An antibody Fv against the helical domain of an actinomycete response regulator

The target is a response regulator transcription factor from Actinomycetes, a protein of the kind that binds DNA to control genes. The site poses a mixed chemical problem. Its helices present the basic residues R37, H68 and R71 close to the acidic E40, among small polar residues such as T56, N62, N63, T64 and T67, while the loop between them exposes the greasy F59 and L60. A binder must therefore answer positive charge, satisfy polar groups and cover a hydrophobic patch, all at once. Every structure and every verdict on binding given here is computed, not measured in an experiment.

Target sequence: MQATLLAATTPPPAAAAPETVPVPAADREPPDHLTQREAEILTLIARGLTNTEIATTLFLSNNTVKTHINRIFAKTASRDRVAATRYARDHGMG

The binder is an antibody Fv, numbered sequentially along each chain. In the starting design, VH V33, I52 and K59 pack against target F59, and Y55 reaches T52, T56 and N62. In CDR-H3, D103 pairs with target R71 and D105 with R37, while in VL, K98 pairs with E40 but lies near the like-charged R37.

Starting design, VH and VL: VH: QVQLVESGAEVKKPGSSVKVSCKASGGSLRDDVISWVRQAPGQGPEWMGGIIATYGATKYAPKFQGRVTITADDFAGTVYMELSSLRSEDTAMYYCAKGGDDDMDDTFDVWGKGTTVTVSS VL: QSVLTQPPSVSAAPGQKVTISCSGSSSNLASFDVSWYQQLPGTAPKLLIYDNDKRPSGIPDRFSGSKSGTSATLGITGLQTGDEADYYCGTLDNSSTKAIVFGGGTKLTVL

The two are predicted to dock like this:
Amino acid sequence: MQATLLAATTPPPAAAAPETVPVPAADREPPDHLTQREAEILTLIARGLTNTEIATTLFLSNNTVKTHINRIFAKTASRDRVAATRYARDHGMG
Amino acid sequence: QVQLVESGAEVKKPGSSVKVSCKASGGSLRDDVISWVRQAPGQGPEWMGGIIATYGATKYAPKFQGRVTITADDFAGTVYMELSSLRSEDTAMYYCAKGGDDDMDDTFDVWGKGTTVTVSS
Amino acid sequence: QSVLTQPPSVSAAPGQKVTISCSGSSSNLASFDVSWYQQLPGTAPKLLIYDNDKRPSGIPDRFSGSKSGTSATLGITGLQTGDEADYYCGTLDNSSTKAIVFGGGTKLTVL
């Protein structure tokens, strides 16, 4: 599965009924005071996207993606992507 | 401090295409998001699209999808914008603009001086 | 035409205060941060405010910004004749494909 479809498909609420999961991804308040951008990036991390794929999906520079990832790791007390992925799944993201 | 310079002014006939370039003085555009924004006389700016230069990934405003093509040179740090099927309404000042880094990632923090494209018969 | 609505003009005397509004919708200003640009006559736009209320280096603190709901405001105090310019709000819009949109602009006249 291409994670870029998820950015396009998590998407406009009118396009498809979301799964019946308790919390739709689009507008929920992110945990630990993550910004909306940081929550978007964390969701994509949890879906297995690389920095390049995140950058192209969100139309951000490589430096900006790296900066947000570092902030996410700090805010979620995650030492690496595996830990951040676990955090995201524990909080119903991704 | 990075400065952006667009190629020189152009006068074009309706139905033709124009290709404008954008270069950074004193650096490269490789790690940047570069957008093209136009401004018709007496009007507000209008985002046309942009490119993540290092990846060649593009995004276009719906109004220009199909008429605009944005490309980048791998090594020289030059970004190009080509607008096809020109008509008089495309007469405007065309700017390249650098997306901001980090917290400014949804802004344009450096603008070129702009170049005029005039479409007349 | 513009997704973001600004008054076409405002005016005030030197030394006074003025505000410039920007009105949008849930697909833009309610969801995304606003930026403001100053365009002096014959020049390119210049970033004045980002992230709703933050100033880039070199922008004096008499320029301020705020955003609430679908509305944003640029404030300018201690008006100077050099502030005479067009001012544009900008933000992301996600009503279709996510895109950058600008207001139609507000001409500030300093009388």

The first mutant carries two edits in CDR-L3, VL N94→S and VL T97→N. Its predicted affinity increases, and it becomes the baseline. Neither position has a steady target contact before or after, so the edits do not act through a visible new bond. The binder's predicted placement moves somewhat, and VH D31 now packs against target N63. These contacts leave the gain largely unexplained.

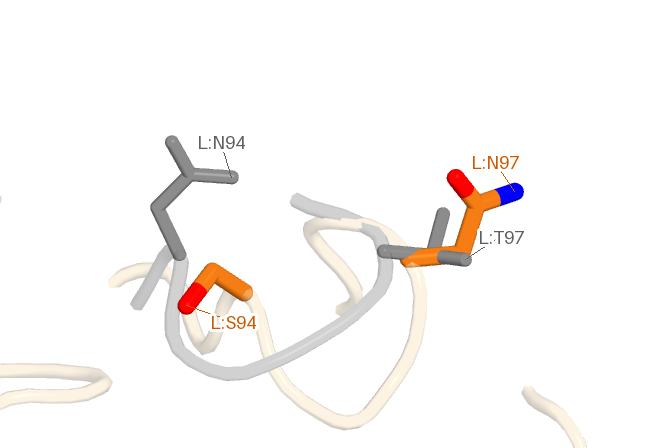
Close-up of VL T97→N and VL N94→S, with the old side chains gray, the new ones orange and target residues blue, though none is close enough to be drawn. Here and below, any dashes link polar atoms that lie close in one sampled model; the discussion ignores those that don't recur across predictions.

The next mutant combines VH V33→I in CDR-H1 with VH D105→E in CDR-H3. It is superior to the baseline by the score and replaces it. I33 still covers target F59, L60 and S61, and E105 keeps the salt bridge with R37, the hydrogen bond to H68 and the packing on L60 and T64. Each edit lengthens a side chain without changing its character, which probably suits contacts already in place. Elsewhere, VH D101 gains a hydrogen bond to S61, while D31 loses N63 and Y55 loses its packing on N62. The two edits cannot be ranked separately.

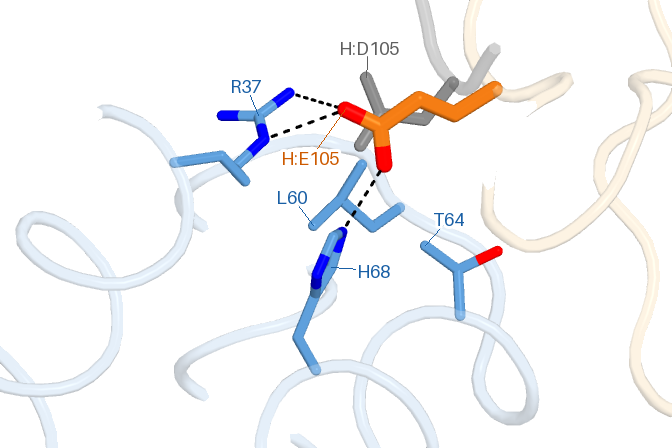
Close-up of VH D105→E beside target residues R37, L60, T64 and H68.

Three edits come together in the next mutant: VH D101→E in CDR-H3, and VL F32→Y and VL D33→G in CDR-L1. It is computed to be far more favorable than the baseline and takes its place. E101 exchanges the hydrogen bond to target S61 for packing on that residue and a hydrogen bond to N63. F32 had no steady contact, whereas Y32 packs on Q36 and hydrogen-bonds to E40; the added hydroxyl plausibly matters, since phenylalanine has no such polar group. S31 of VL also comes to rest on Q36. G33, like D33, touches nothing steadily, and the share owed to each edit stays unknown.

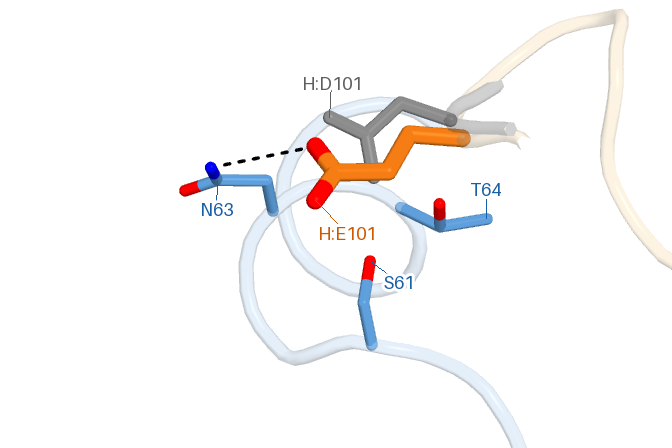
Close-up of VH D101→E with target residues S61, N63 and T64.

VH I52→T in CDR-H2 is then paired with VH D106→T in CDR-H3. Predicted affinity decreases sharply, and the baseline stands. T52 still packs on target F59, but D106 had formed a salt bridge with R37, and T106 has no steady contact. The binder's placement also moves, costing Y55 and A57 their packing on T56 and E101 its packing on S61. A neutral threonine cannot replace the lost charge pairing, which may be part of the cost.

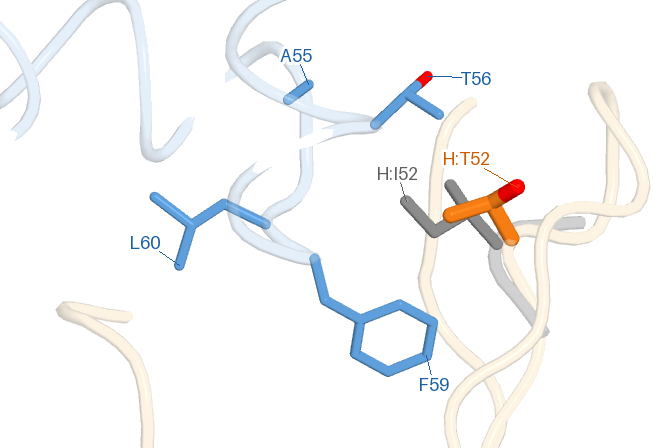
Close-up of VH I52→T near target residues A55, T56, F59 and L60.

Another mutant joins VH I52→V and VH A57→F, both in CDR-H2, to VL Y32→T in CDR-L1. It is far inferior by the score, so the baseline is kept. V52 still covers target F59, and F57 turns from T56 to F59. T32, however, has neither the packing on Q36 nor the hydrogen bond to E40 that Y32 provided, perhaps because it is too small to reach them. The placement shifts too, and E101 loses S61 and N63 while D106 loses R37. Blame cannot be assigned to one edit.

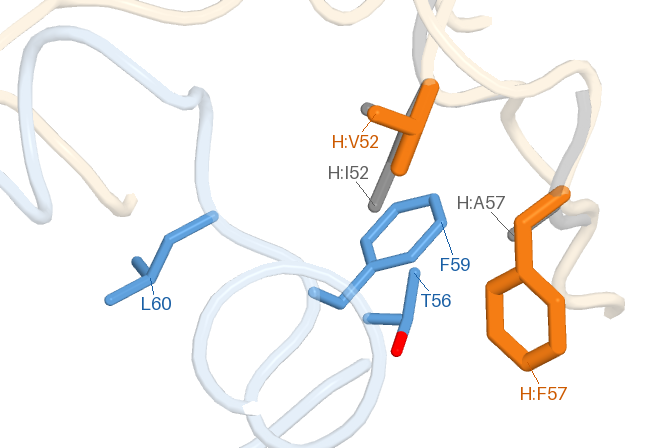
Close-up of VH I52→V and VH A57→F near target residues T56, F59 and L60, with the old binder laid onto the new pose.

VH I33→E in CDR-H1 is tried with VH T58→F in CDR-H2. The pair is computed to be unfavorable, and the baseline remains. I33 had packed on target F59 and L60; E33 keeps only F59. Residue 58 makes just a marginal contact with F59 in either form. I52, Y55 and A57 pick up new packing on L60, A55 and F59 respectively, yet this does not rescue the score. An acid facing a greasy patch is a likely handicap, though T58→F may contribute.

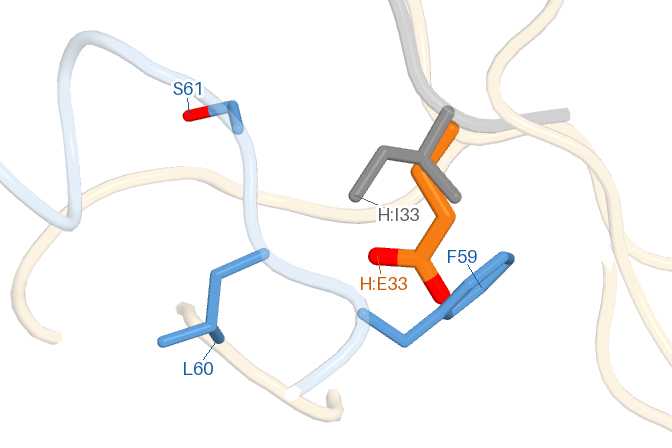
Close-up of VH I33→E with target residues F59, L60 and S61.

With VH I51→V in CDR-H2 and VH D106→Y in CDR-H3, the score hardly moves: predicted affinity is essentially unchanged, and the edits are not carried forward. Residue 51 only grazes target F59 in both forms. Y106 gives up the salt bridge with R37 for a slight contact with it, while E105, already paired with R37, now packs on it as well. No other contact is lost, which may be why the missing charge pair costs so little here.

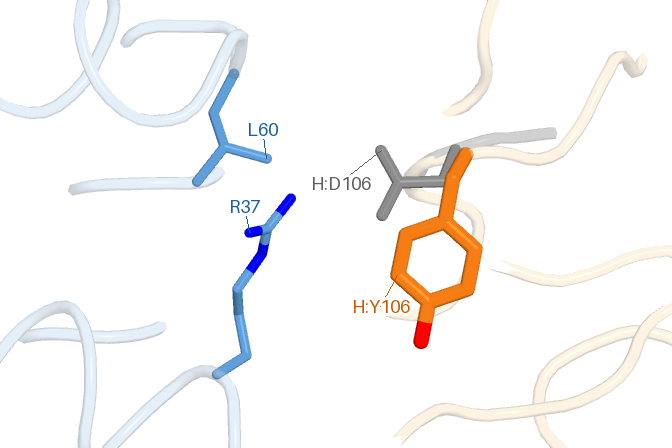
Close-up of VH D106→Y with target residues R37 and L60.

VH G50→W in CDR-H2 and VL S31→K in CDR-L1 make up the following mutant. Its predicted affinity decreases greatly, and the baseline holds. G50 had only a slight contact with target F59, and S31 had packed on Q36. The model no longer places this binder with confidence, so new contacts cannot be read. Tryptophan is vastly larger than glycine and may not fit at position 50, but the lysine could also be at fault.

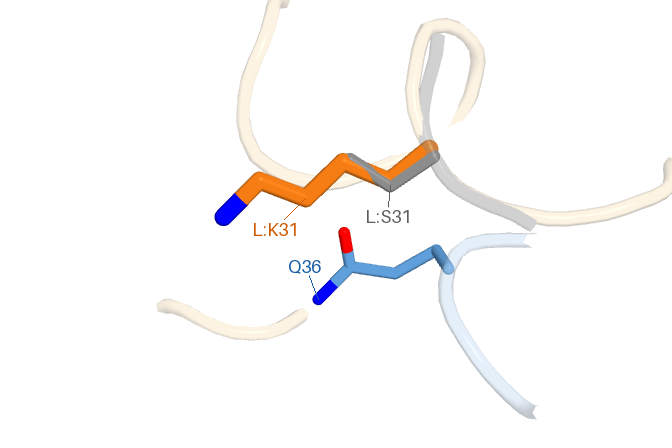
Close-up of VL S31→K by target residue Q36, with the mutant laid onto the earlier design's pose.

VH D106→L is next combined with two CDR-L1 edits, VL S31→Y and VL Y32→A. By the score this mutant is far inferior, and the baseline is retained. L106 trades the salt bridge with target R37 for packing on F59. Y31 makes only weak contact with Q36 and E40, and A32 makes none. The placement moves, and VH E101 loses its packing on S61 while D102 loses its side-chain contacts with T67. Alanine lacks both the ring and the hydroxyl of Y32, a plausible part of the loss.

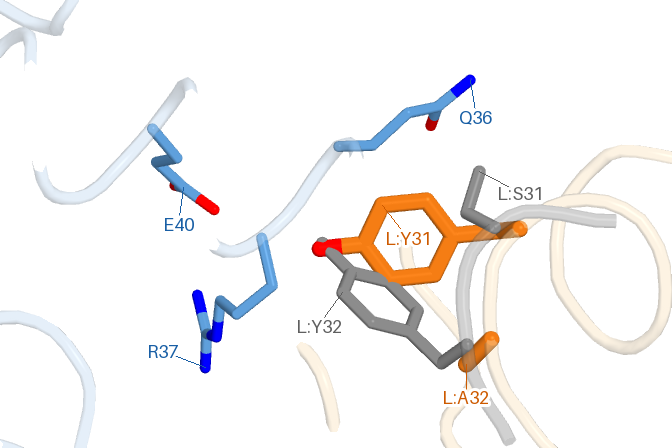
Close-up of VL S31→Y and VL Y32→A near target residues Q36, R37 and E40.

VH T58→F returns, now alongside VL S31→Y. Together they are computed to be unfavorable, so the baseline does not change. Y31 still packs on target Q36, and F58 still only skims F59. The differences lie nearby: VH Y55 swaps its packing on T56 for A55 and gains a hydrogen bond to the backbone of N62, while A57 loses T56. The bulk of F58 may disturb this neighborhood, but the contacts do not settle the matter.

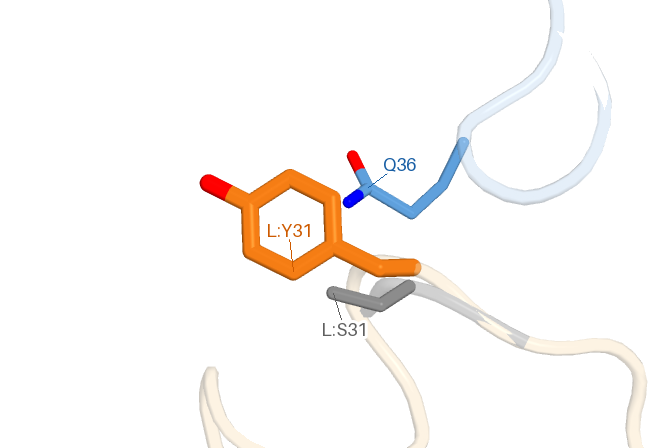
Close-up of VL S31→Y beside target residue Q36.

VH I52→M in CDR-H2 is made with VH D106→S in CDR-H3. Predicted affinity falls steeply, and the baseline stays. M52 touches more of the target than I52 did, adding A55 and T56 to F59. S106, by contrast, loses the salt bridge with R37, which a neutral side chain cannot form. D31 gains a hydrogen bond to N62 and E105 packs on R37, but A57 loses T56 and E101 loses both S61 and N63. Added contact at position 52 evidently does not offset the rest.

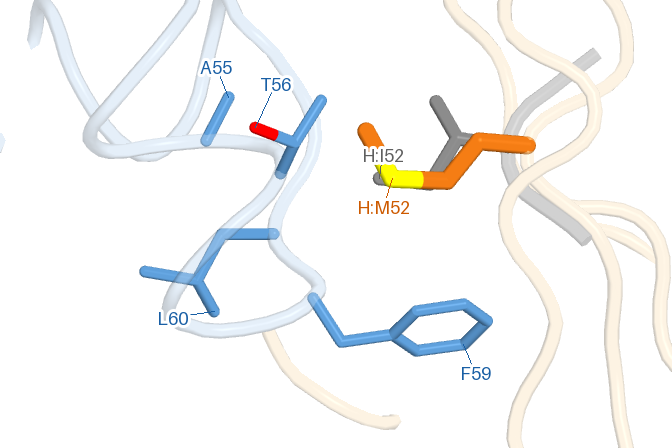
Close-up of VH I52→M with target residues A55, T56, F59 and L60.

Three VH edits follow: G50→Y in CDR-H2, and D103→E and E105→Q in CDR-H3. The mutant is computed to be much less favorable than the baseline, which is kept. D103 had paired with target R71, and E105 with R37, besides contacting L60, T64 and H68. No reliable placement is predicted for the mutant, so the fate of these contacts is unknown. Glutamine is neutral and cannot form a salt bridge with R37, one likely cost among three edits.

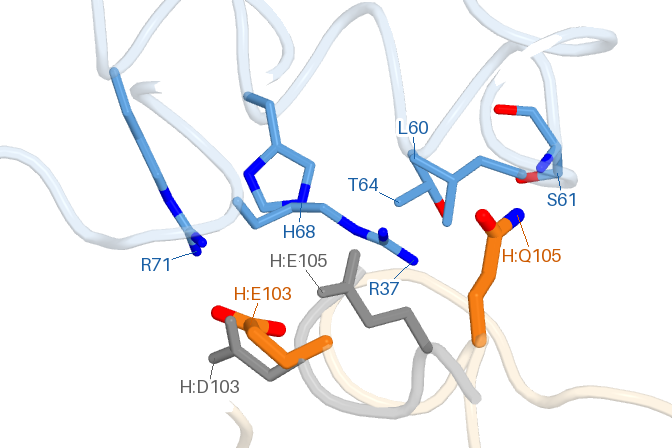
Close-up of VH E105→Q and VH D103→E near target residues R37, L60, S61, T64, H68 and R71, with the mutant laid onto the earlier design's pose.

VH D106→P and VL K98→Q, one in each CDR3, form another mutant. It proves far inferior by the score, and the baseline survives. P106 packs on target L60 instead of pairing with R37. Q98 removes the like charge near R37 and hydrogen-bonds to both R37 and E40, also packing on V23, but its salt bridge with E40 is gone. The binder shifts: D103 and M104 gain backbone hydrogen bonds to T64 and H68, and M104 packs on H68, while E101 loses S61 and D102 loses its hydrogen bonds to T64 and T67. The loss of two charge pairs is a reasonable suspect.

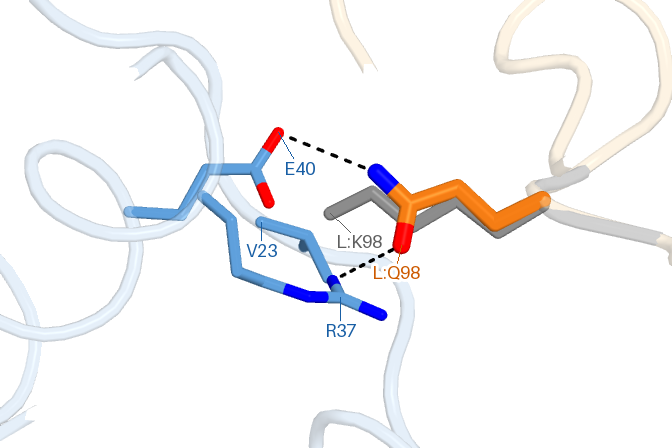
Close-up of VL K98→Q with target residues V23, R37 and E40, with the old binder laid onto the new pose.

VH I51→T, VH E105→I and VL Y32→F are then introduced together. Predicted affinity decreases by a large margin, leaving the baseline in place. E105 had joined target R37, L60, T64 and H68, and Y32 had joined Q36 and E40. The mutant has no trustworthy predicted placement, so its contacts cannot be compared. Isoleucine can cover L60 but cannot pair with R37, which probably hurts; the other two edits may add to the damage.

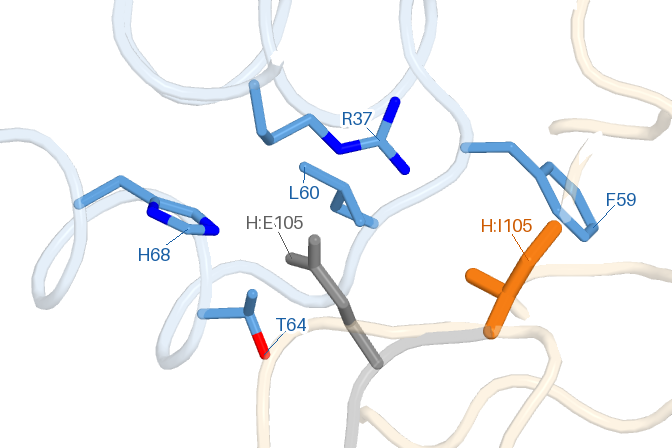
Close-up of VH E105→I near target residues R37, F59, L60, T64 and H68, with the mutant laid onto the earlier design's pose.

VH I51→M in CDR-H2 is paired with VL L92→M in CDR-L3. The result is inferior by the score, and the baseline is unchanged. M51 only brushes target F59, and M92 only brushes R37, just as the original residues did. Y55 moves its packing from T56 to A55 and gains a hydrogen bond to the N62 backbone, while A57 loses T56. These modest changes do not clearly explain the drop.

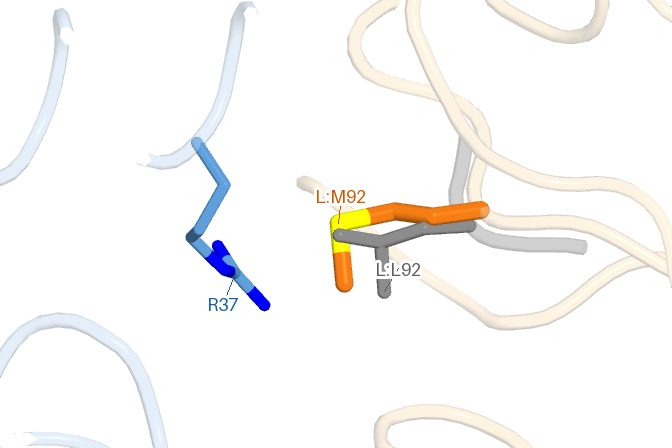
Close-up of VL L92→M beside target residue R37.

The best design overall is thus the one built up over the first three mutants, carrying VH V33→I, D101→E and D105→E with VL F32→Y, D33→G, N94→S and T97→N. It is predicted to be far superior to the starting design.

Final design, VH and VL: VH: QVQLVESGAEVKKPGSSVKVSCKASGGSLRDDIISWVRQAPGQGPEWMGGIIATYGATKYAPKFQGRVTITADDFAGTVYMELSSLRSEDTAMYYCAKGGEDDMEDTFDVWGKGTTVTVSS VL: QSVLTQPPSVSAAPGQKVTISCSGSSSNLASYGVSWYQQLPGTAPKLLIYDNDKRPSGIPDRFSGSKSGTSATLGITGLQTGDEADYYCGTLDSSSNKAIVFGGGTKLTVL

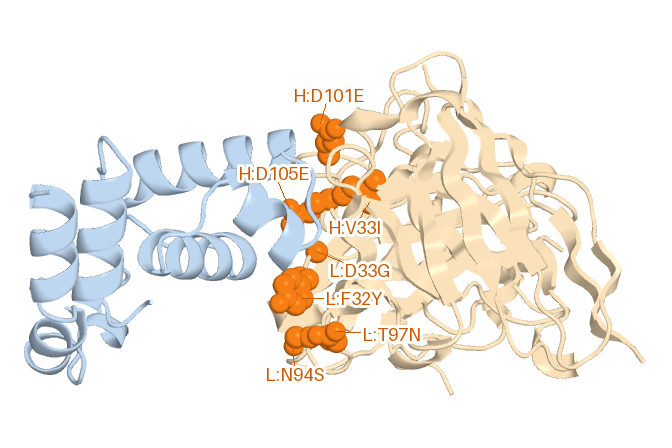
The whole final complex, with the target pale blue, the binder pale orange and the side chains that differ from the start shown as orange spheres.

Taken together, the predictions favor a binder that meets this target with acids in CDR-H3, a compact greasy surface from CDR-H1 and CDR-H2, and a tyrosine in CDR-L1. At VH 105, a glutamate that pairs with R37 and also reaches H68 is favored; both mutants with a neutral residue there fare far worse, though always with other edits. D103 facing R71 and E101 facing S61 and N63 belong to the best design, but neither is tested alone. D106 also pairs with R37, yet its role is less certain: threonine, leucine, serine and proline accompany large losses, while tyrosine is tolerated. At VH 33, isoleucine over F59 and L60 looks better than glutamate. I52 is best left alone, since threonine, valine and methionine all appear in much weaker mutants, and bulky residues at G50 are best avoided. On the light chain, Y32 offers both packing on Q36 and a hydrogen bond to E40, and every mutant that replaces it scores far lower. K98, paired with E40, is also worth keeping, with the caution that its one replacement came with a second edit.